# Side-chain recognition between a nanobody and a Xanthocytophaga DUF2383 protein

The target, a DUF2383 domain-containing protein from Xanthocytophaga: MDNLRKYHTSLNRLLLAQMYRTEAYKKASEGTIDIKLKRLFKDNARIGKKFIEDISLMINPLMIAETEDTDLPTHYQRTWEALPDILFGESKNTVLDQYLAGENLSFQLYTEVLNSETEFPELVRDVLLSQKEIIRYTIEEMKEMKVSKLNLFFRKFTQLRRFFIQRRIQFQ

The starting nanobody (VHH): EVQLVESGGGLVQTGDSLRLSCAASGSNISKYTMAWFRQAPGKQRELVARVLPMGFTLYADFAKVRFTISRDTAKQTVYLQMSSLRPEDTAVYYCAVGPFNREYWGQGTQVTVSS

The site combines a helical surface, bearing target Met19, Tyr20, Thr22, Ile52, Glu53 and Ser56, with a loop containing the nonpolar run Pro61, Leu62, Met63 and Ile64. The nanobody's CDR2 lies mainly against the helices, while CDR3 and the framework residues Phe37, Leu47 and Trp105 meet the loop. Numbering is sequential along each chain and follows no antibody convention.

All binding outcomes here are computed from predicted structures, and nothing is measured. Each mutant is made from, and compared with, the best design so far, called the incumbent.

## Thr33Val

Thr33Val, in CDR1, is predicted to weaken binding. The threonine only grazes target Pro61 and Ile64. Valine keeps its branched shape and replaces the hydroxyl with a methyl group, but the mutant cannot be placed reliably on the target, so contacts offer no explanation. The starting design remains the incumbent.

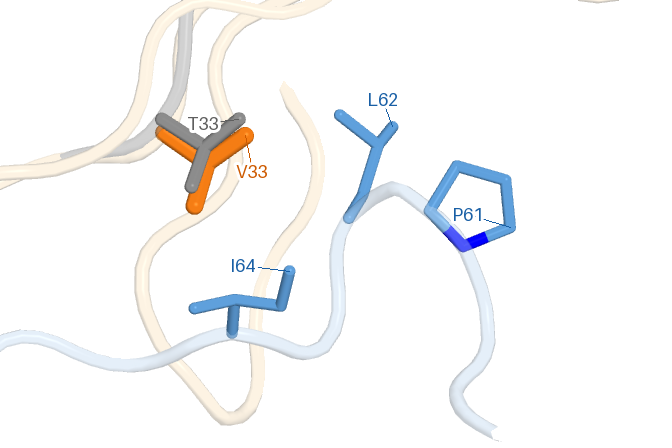
Thr33Val beside target Pro61, Leu62 and Ile64, with the old side chain in gray, the new one in orange and target residues in blue. In every panel, a dashed line is a polar contact in that particular model; the description keeps to bonds found in a majority of the models.

## Leu52Phe

With Leu52Phe in CDR2, the nanobody is predicted to bind far more weakly. Leucine bridges target Met19 on a helix and Ile64 on the loop, whereas the mutant has no dependable modelled position. A rigid aromatic ring may be too large for this junction. Leu52 stays.

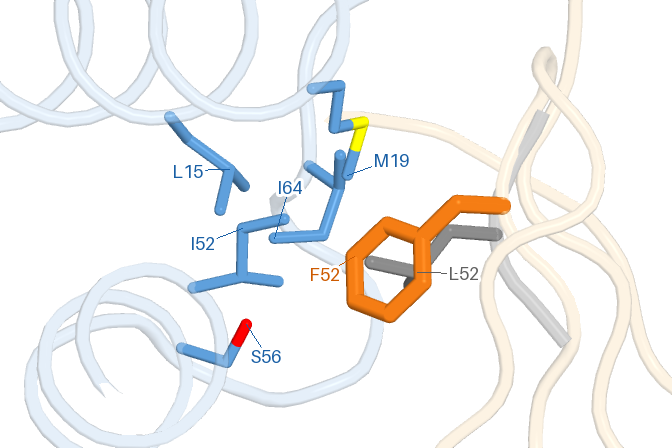
Leu52Phe among target Leu15, Met19, Ile52, Ser56 and Ile64.

## Thr57Glu, Pro99Asn and Phe100Leu

Combining Thr57Glu in CDR2 with Pro99Asn and Phe100Leu in CDR3 is predicted to improve binding greatly. Where Thr57 only brushes target Lys49, Glu57 makes a backbone hydrogen bond to it. Pro99 has no steady partner, but Asn99 forms a backbone-to-backbone hydrogen bond with target Leu62. Leu100 keeps the phenylalanine's contact with target Met63 and adds Ala65 and Asp69. Elsewhere, binder Thr33 and Pro53 settle against target Ile64.

Proline lacks an amide hydrogen and restricts the backbone, so replacing it plausibly helps CDR3 pair with the target loop. The mutations arrive together, however, and none can take the credit alone. All three pass into the new incumbent.

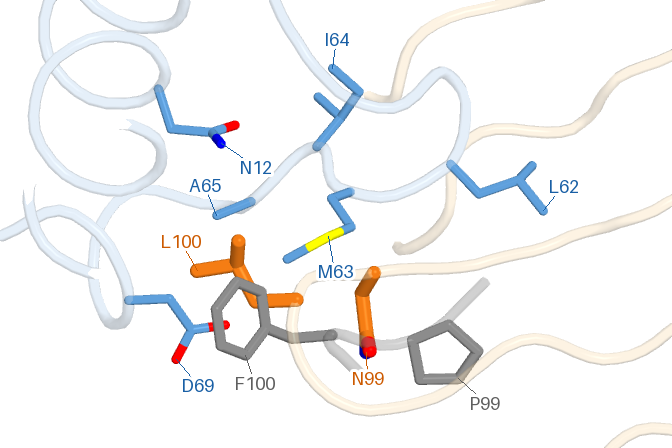
Pro99Asn and Phe100Leu with target Asn12, Leu62, Met63, Ile64, Ala65 and Asp69.

## Leu58Glu

The CDR2 mutation Leu58Glu is computed to be strongly unfavorable. Leucine rests against target Ile52 and Glu53, and glutamate exchanges these contacts for a hydrogen bond to Ser56. Binder Leu47 and Arg50 also lose their packing against target Pro61.

There are gains: binder Lys31 forms a salt bridge with target Glu68, Arg50 a hydrogen bond with target Ser56, and Leu100 a contact with target His8. They are probably outweighed by the lost packing and by placing a negative charge near target Glu53. The incumbent stands.

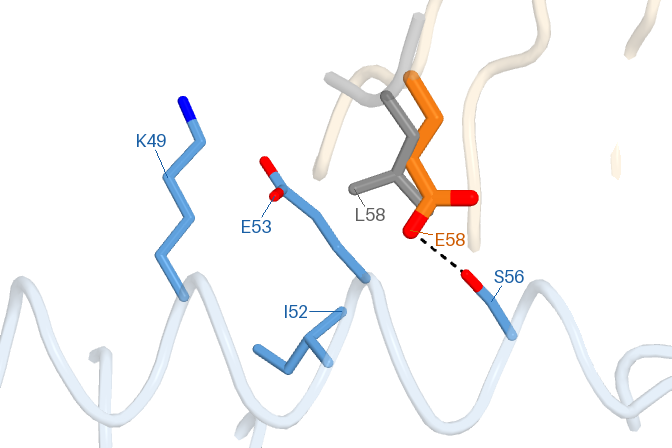
Leu58Glu near target Lys49, Ile52, Glu53 and Ser56.

## Thr33Ile

Thr33Ile leaves predicted binding about the same. Threonine in this CDR1 position touches target Ile64, and isoleucine reaches Leu62 as well. Binder Pro53 gains contact with target Met19, while binder Arg50 gains a hydrogen bond to target Ser56 and loses one to the Pro61 backbone. These changes may cancel, and the mutation is not adopted.

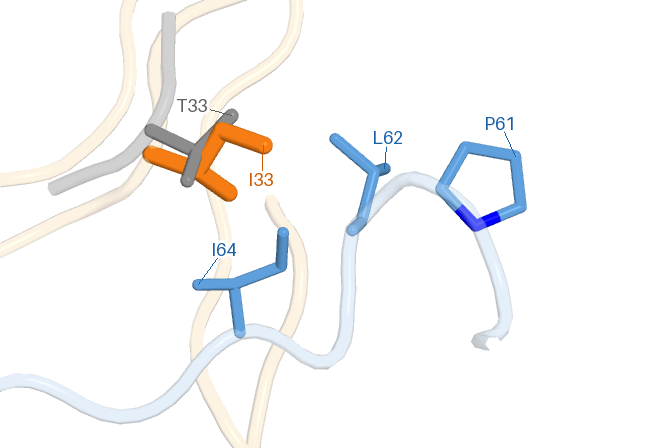
Thr33Ile alongside target Pro61, Leu62 and Ile64.

## Gly98Tyr

In CDR3, Gly98Tyr is predicted to impair binding severely. Glycine makes only glancing contact with target Leu62 and Ile64, and no reliable complex emerges with tyrosine. Sparse contact need not mean spare room: the ring may crowd the target loop, or CDR3 may need glycine's backbone freedom. Gly98 is retained.

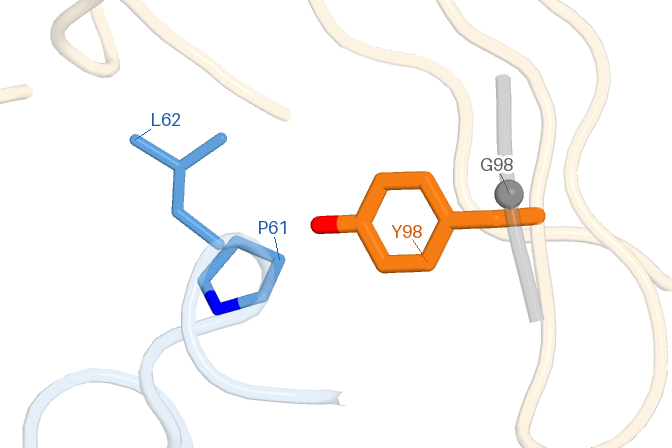
Gly98Tyr next to target Pro61 and Leu62.

## Arg50Lys

The Arg50Lys mutant, altered in CDR2, underperforms in silico. Arginine hydrogen-bonds to the backbones of target Ser56 and Pro61 and packs against both residues. Lysine bonds to Ser56 and the Pro61 backbone but loses the Ser56 backbone bond and the packing, and binder Leu47 also loses contact with Pro61. Since the charge is conserved, arginine's advantage probably lies in its broad guanidinium group with several donors. Arg50 stays.

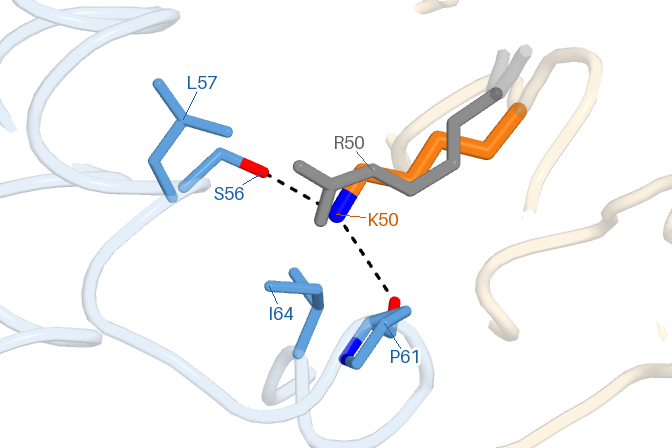
Arg50Lys with target Ser56, Leu57, Pro61 and Ile64.

## Met54Phe

Met54Phe, also in CDR2, is computed to be unfavorable. Both side chains lie against target Met19, Tyr20 and Glu23, and binder Pro53 even gains contact with Met19, so the contacts do not explain the loss. Flexible methionine may simply follow the helix surface better than a flat ring. The incumbent keeps Met54.

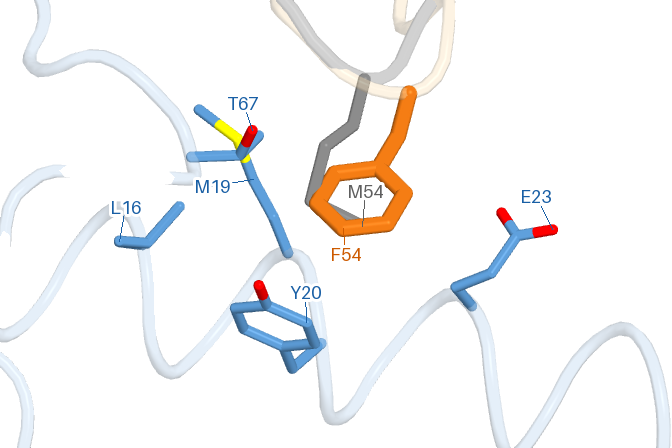
Met54Phe facing target Leu16, Met19, Tyr20, Glu23 and Thr67.

## Phe56Lys

The Phe56Lys mutant is predicted to bind much more weakly. This CDR2 phenylalanine covers target Met19, Thr22, Lys49 and Ile52, and with lysine the nanobody's placement becomes uncertain. The likely costs are the removal of a broad nonpolar surface and the arrival of a positive charge near target Lys49. Phe56 is kept.

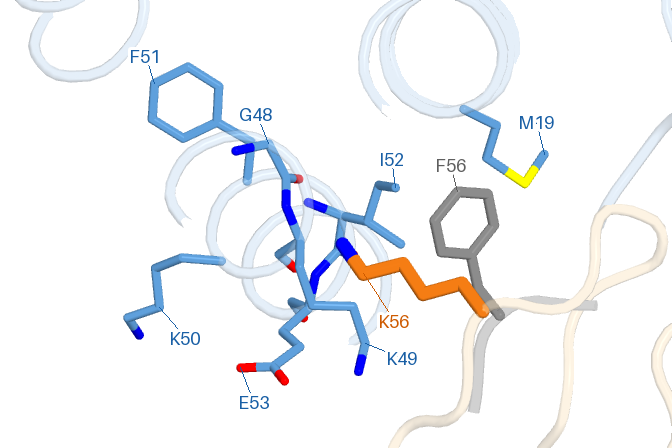
Phe56Lys, laid onto the earlier design's pose, with target Met19 and the stretch from Gly48 to Glu53.

## Leu58Thr

Leu58Thr is predicted to strengthen binding. The smaller CDR2 side chain gives up target Ile52 but stays against Glu53. Binder Lys31 gains a salt bridge with target Glu68, and binder Arg50 a hydrogen bond to target Ser56.

Both gains also appear with Leu58Glu, so they do not ensure a better result. Threonine may suit the position because it is compact and polar without bringing a negative charge toward target Glu53. This mutant becomes the incumbent.

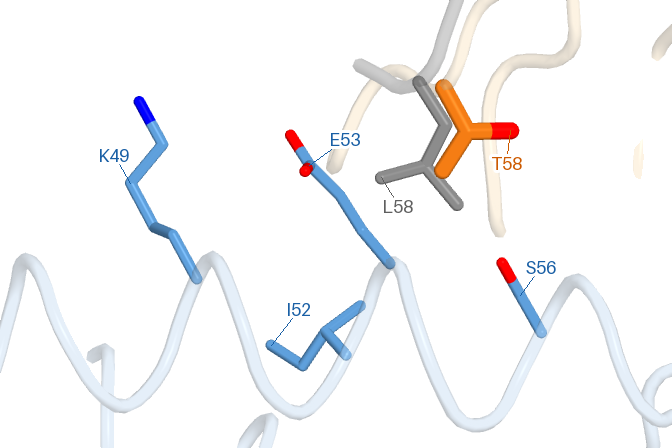
Leu58Thr near target Lys49, Ile52, Glu53 and Ser56.

## Asn99Thr

Asn99Thr, in CDR3, is predicted to impair binding. The backbone hydrogen bond with target Leu62 survives, but asparagine's bond to target Glu66 disappears. Binder Lys31 also loses contact with Glu66, and binder Leu52 with target Ile64. The side chain therefore seems to matter in its own right, perhaps because an amide reaches farther than threonine's hydroxyl. Asn99 remains.

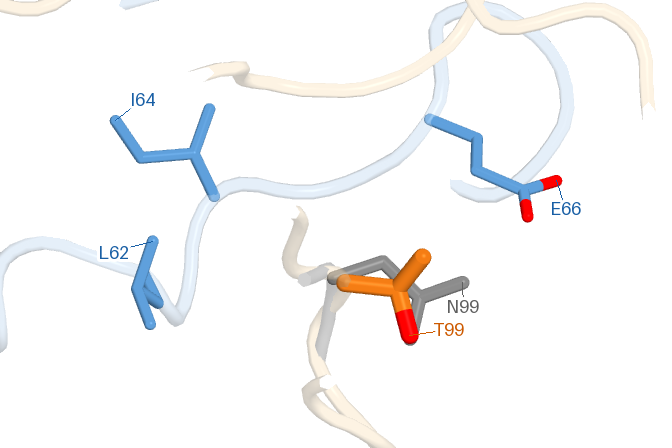
Asn99Thr beside target Leu62, Ile64 and Glu66.

## Thr33Val on the current incumbent

Made again in this background, Thr33Val outperforms the incumbent in silico and is carried forward. Valine keeps threonine's contact with target Ile64 and adds Leu62, presenting a wholly nonpolar group to two aliphatic side chains.

The same mutation is unfavorable in the starting design, so its computed benefit depends on context. The intervening changes at binder positions 57, 58, 99 and 100 may seat CDR1 where the methyl group is useful. Isoleucine reaches the same partners without benefit, but it is tested before Leu58Thr, so size and background cannot be separated.

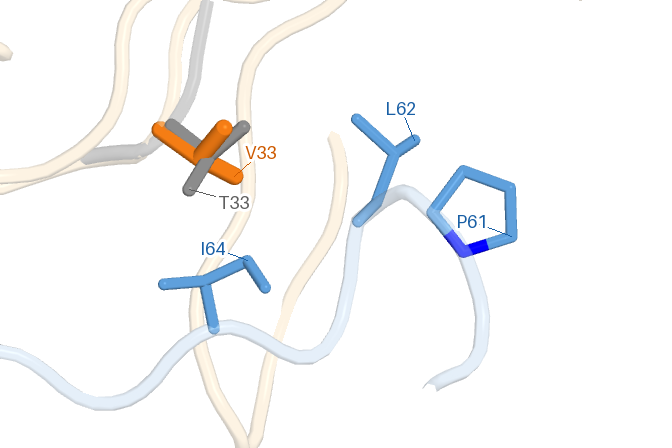
Thr33Val with target Pro61, Leu62 and Ile64.

## Val33Thr, Thr58Leu and Leu100Phe

Val33Thr, Thr58Leu and Leu100Phe restore a starting residue in each CDR, and together they are predicted to weaken binding sharply. Thr33 loses target Leu62, Leu58 keeps target Glu53, and Phe100 adds target Arg5 and His8 to Met63 and Ala65. Three other links vanish: the salt bridge from Lys31 to target Glu68, the packing of Tyr32 against target Glu66, and a hydrogen bond from Arg50 to target Ser56.

The ring's wider reach apparently fails to offset these losses, although its own effect is not isolated. The incumbent is unchanged.

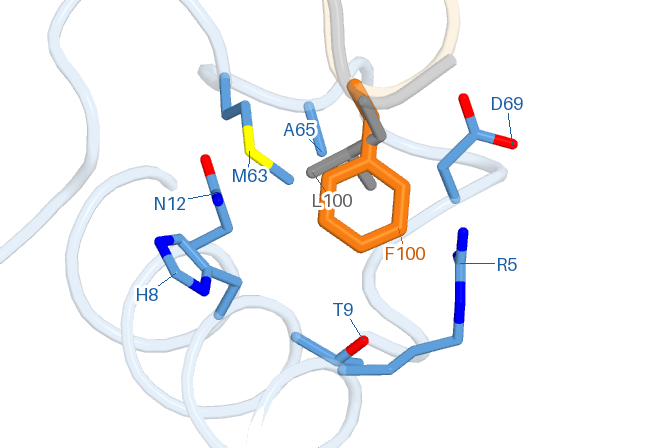
Leu100Phe among target Arg5, His8, Thr9, Asn12, Met63, Ala65 and Asp69.

## Pro53Gly

The CDR2 mutant Pro53Gly is predicted to bind more weakly. Proline rests on target Ile64, whereas glycine merely skims Met19. Binder Lys31 and Tyr32 lose their packing against target Glu66, and the Lys31 salt bridge to target Glu68 breaks. Proline's rigidity may thus help position neighboring CDR1 as well. Pro53 stays.

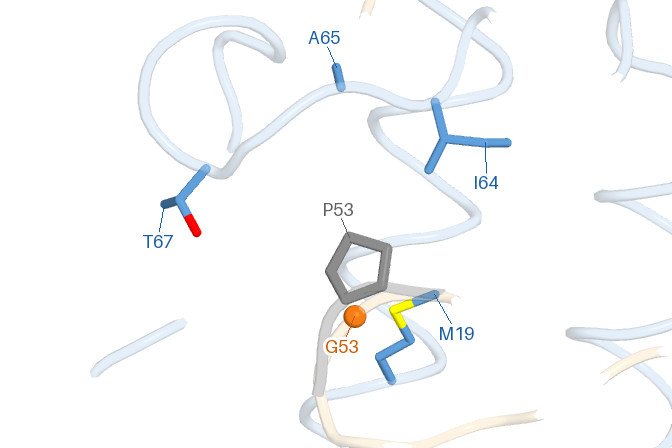
Pro53Gly near target Met19, Ile64, Ala65 and Thr67.

## Met54Val

Met54Val is computed to be highly unfavorable. Methionine extends from CDR2 to target Met19 and Tyr20, while the valine mutant yields no trustworthy arrangement of the complex. Taken with Met54Phe, this suggests that the position needs length and flexibility as well as nonpolar character. Met54 is retained.

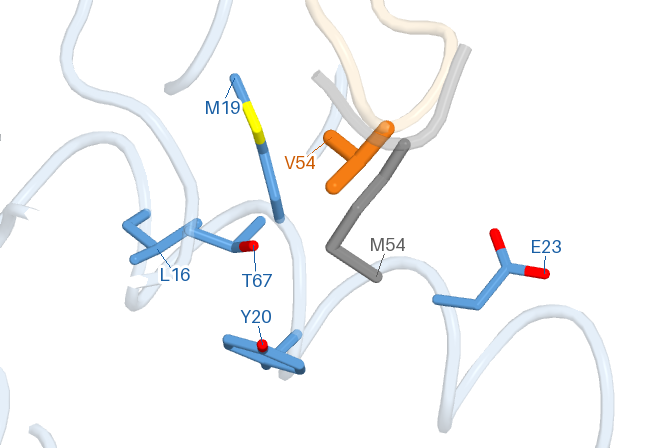
Met54Val, laid onto the earlier design's pose, with target Leu16, Met19, Tyr20, Glu23 and Thr67.

## The final design

The best design overall carries Thr33Val, Thr57Glu, Leu58Thr, Pro99Asn and Phe100Leu. It is predicted to bind far more tightly than the starting nanobody, and its interface is modelled with confidence.

Its sequence: EVQLVESGGGLVQTGDSLRLSCAASGSNISKYVMAWFRQAPGKQRELVARVLPMGFETYADFAKVRFTISRDTAKQTVYLQMSSLRPEDTAVYYCAVGNLNREYWGQGTQVTVSS

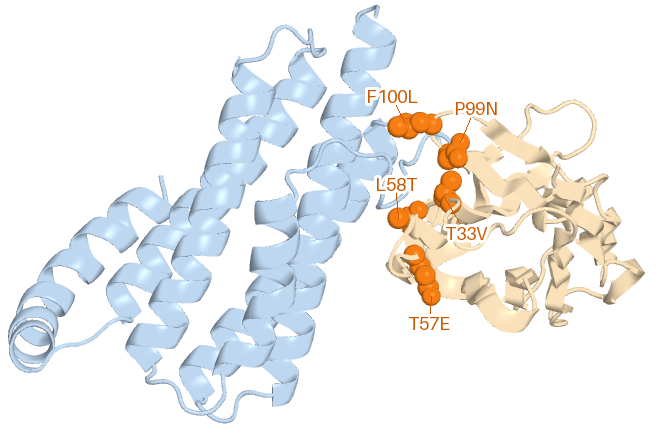
The whole final complex, with the target in pale blue, the binder in pale orange and the side chains that differ from the start as orange spheres.

## What this target wants from a binder

Against the helices, the predictions favor closely fitted nonpolar side chains around target Met19: aliphatic Leu52, flexible Met54 and aromatic Phe56 on the binder. Beside them, binder Arg50 ties together the backbones of target Ser56 and Pro61, and a small, neutral Thr58 sits by target Glu53.

Along the loop, they favor enclosing target Leu62 with binder Val33, Phe37, Ala96, Glu103 and Trp105, and covering target Ile64 with Val33, Leu52 and Pro53. Valine's benefit appears only with the other adopted mutations in place. Binder Asn99 bonds to both the target backbone and Glu66, Leu100 lies against target Met63 and Ala65, and Lys31 pairs with target Glu68.

The predictions disfavor aromatic bulk at binder positions 52 and 98, a ring or short branch at 54, glycine at 53, threonine at 99 and lysine in place of Arg50. They also strongly disfavor replacing a nonpolar contact with a charge near a like charge on the target, as with lysine at 56 or glutamate at 58.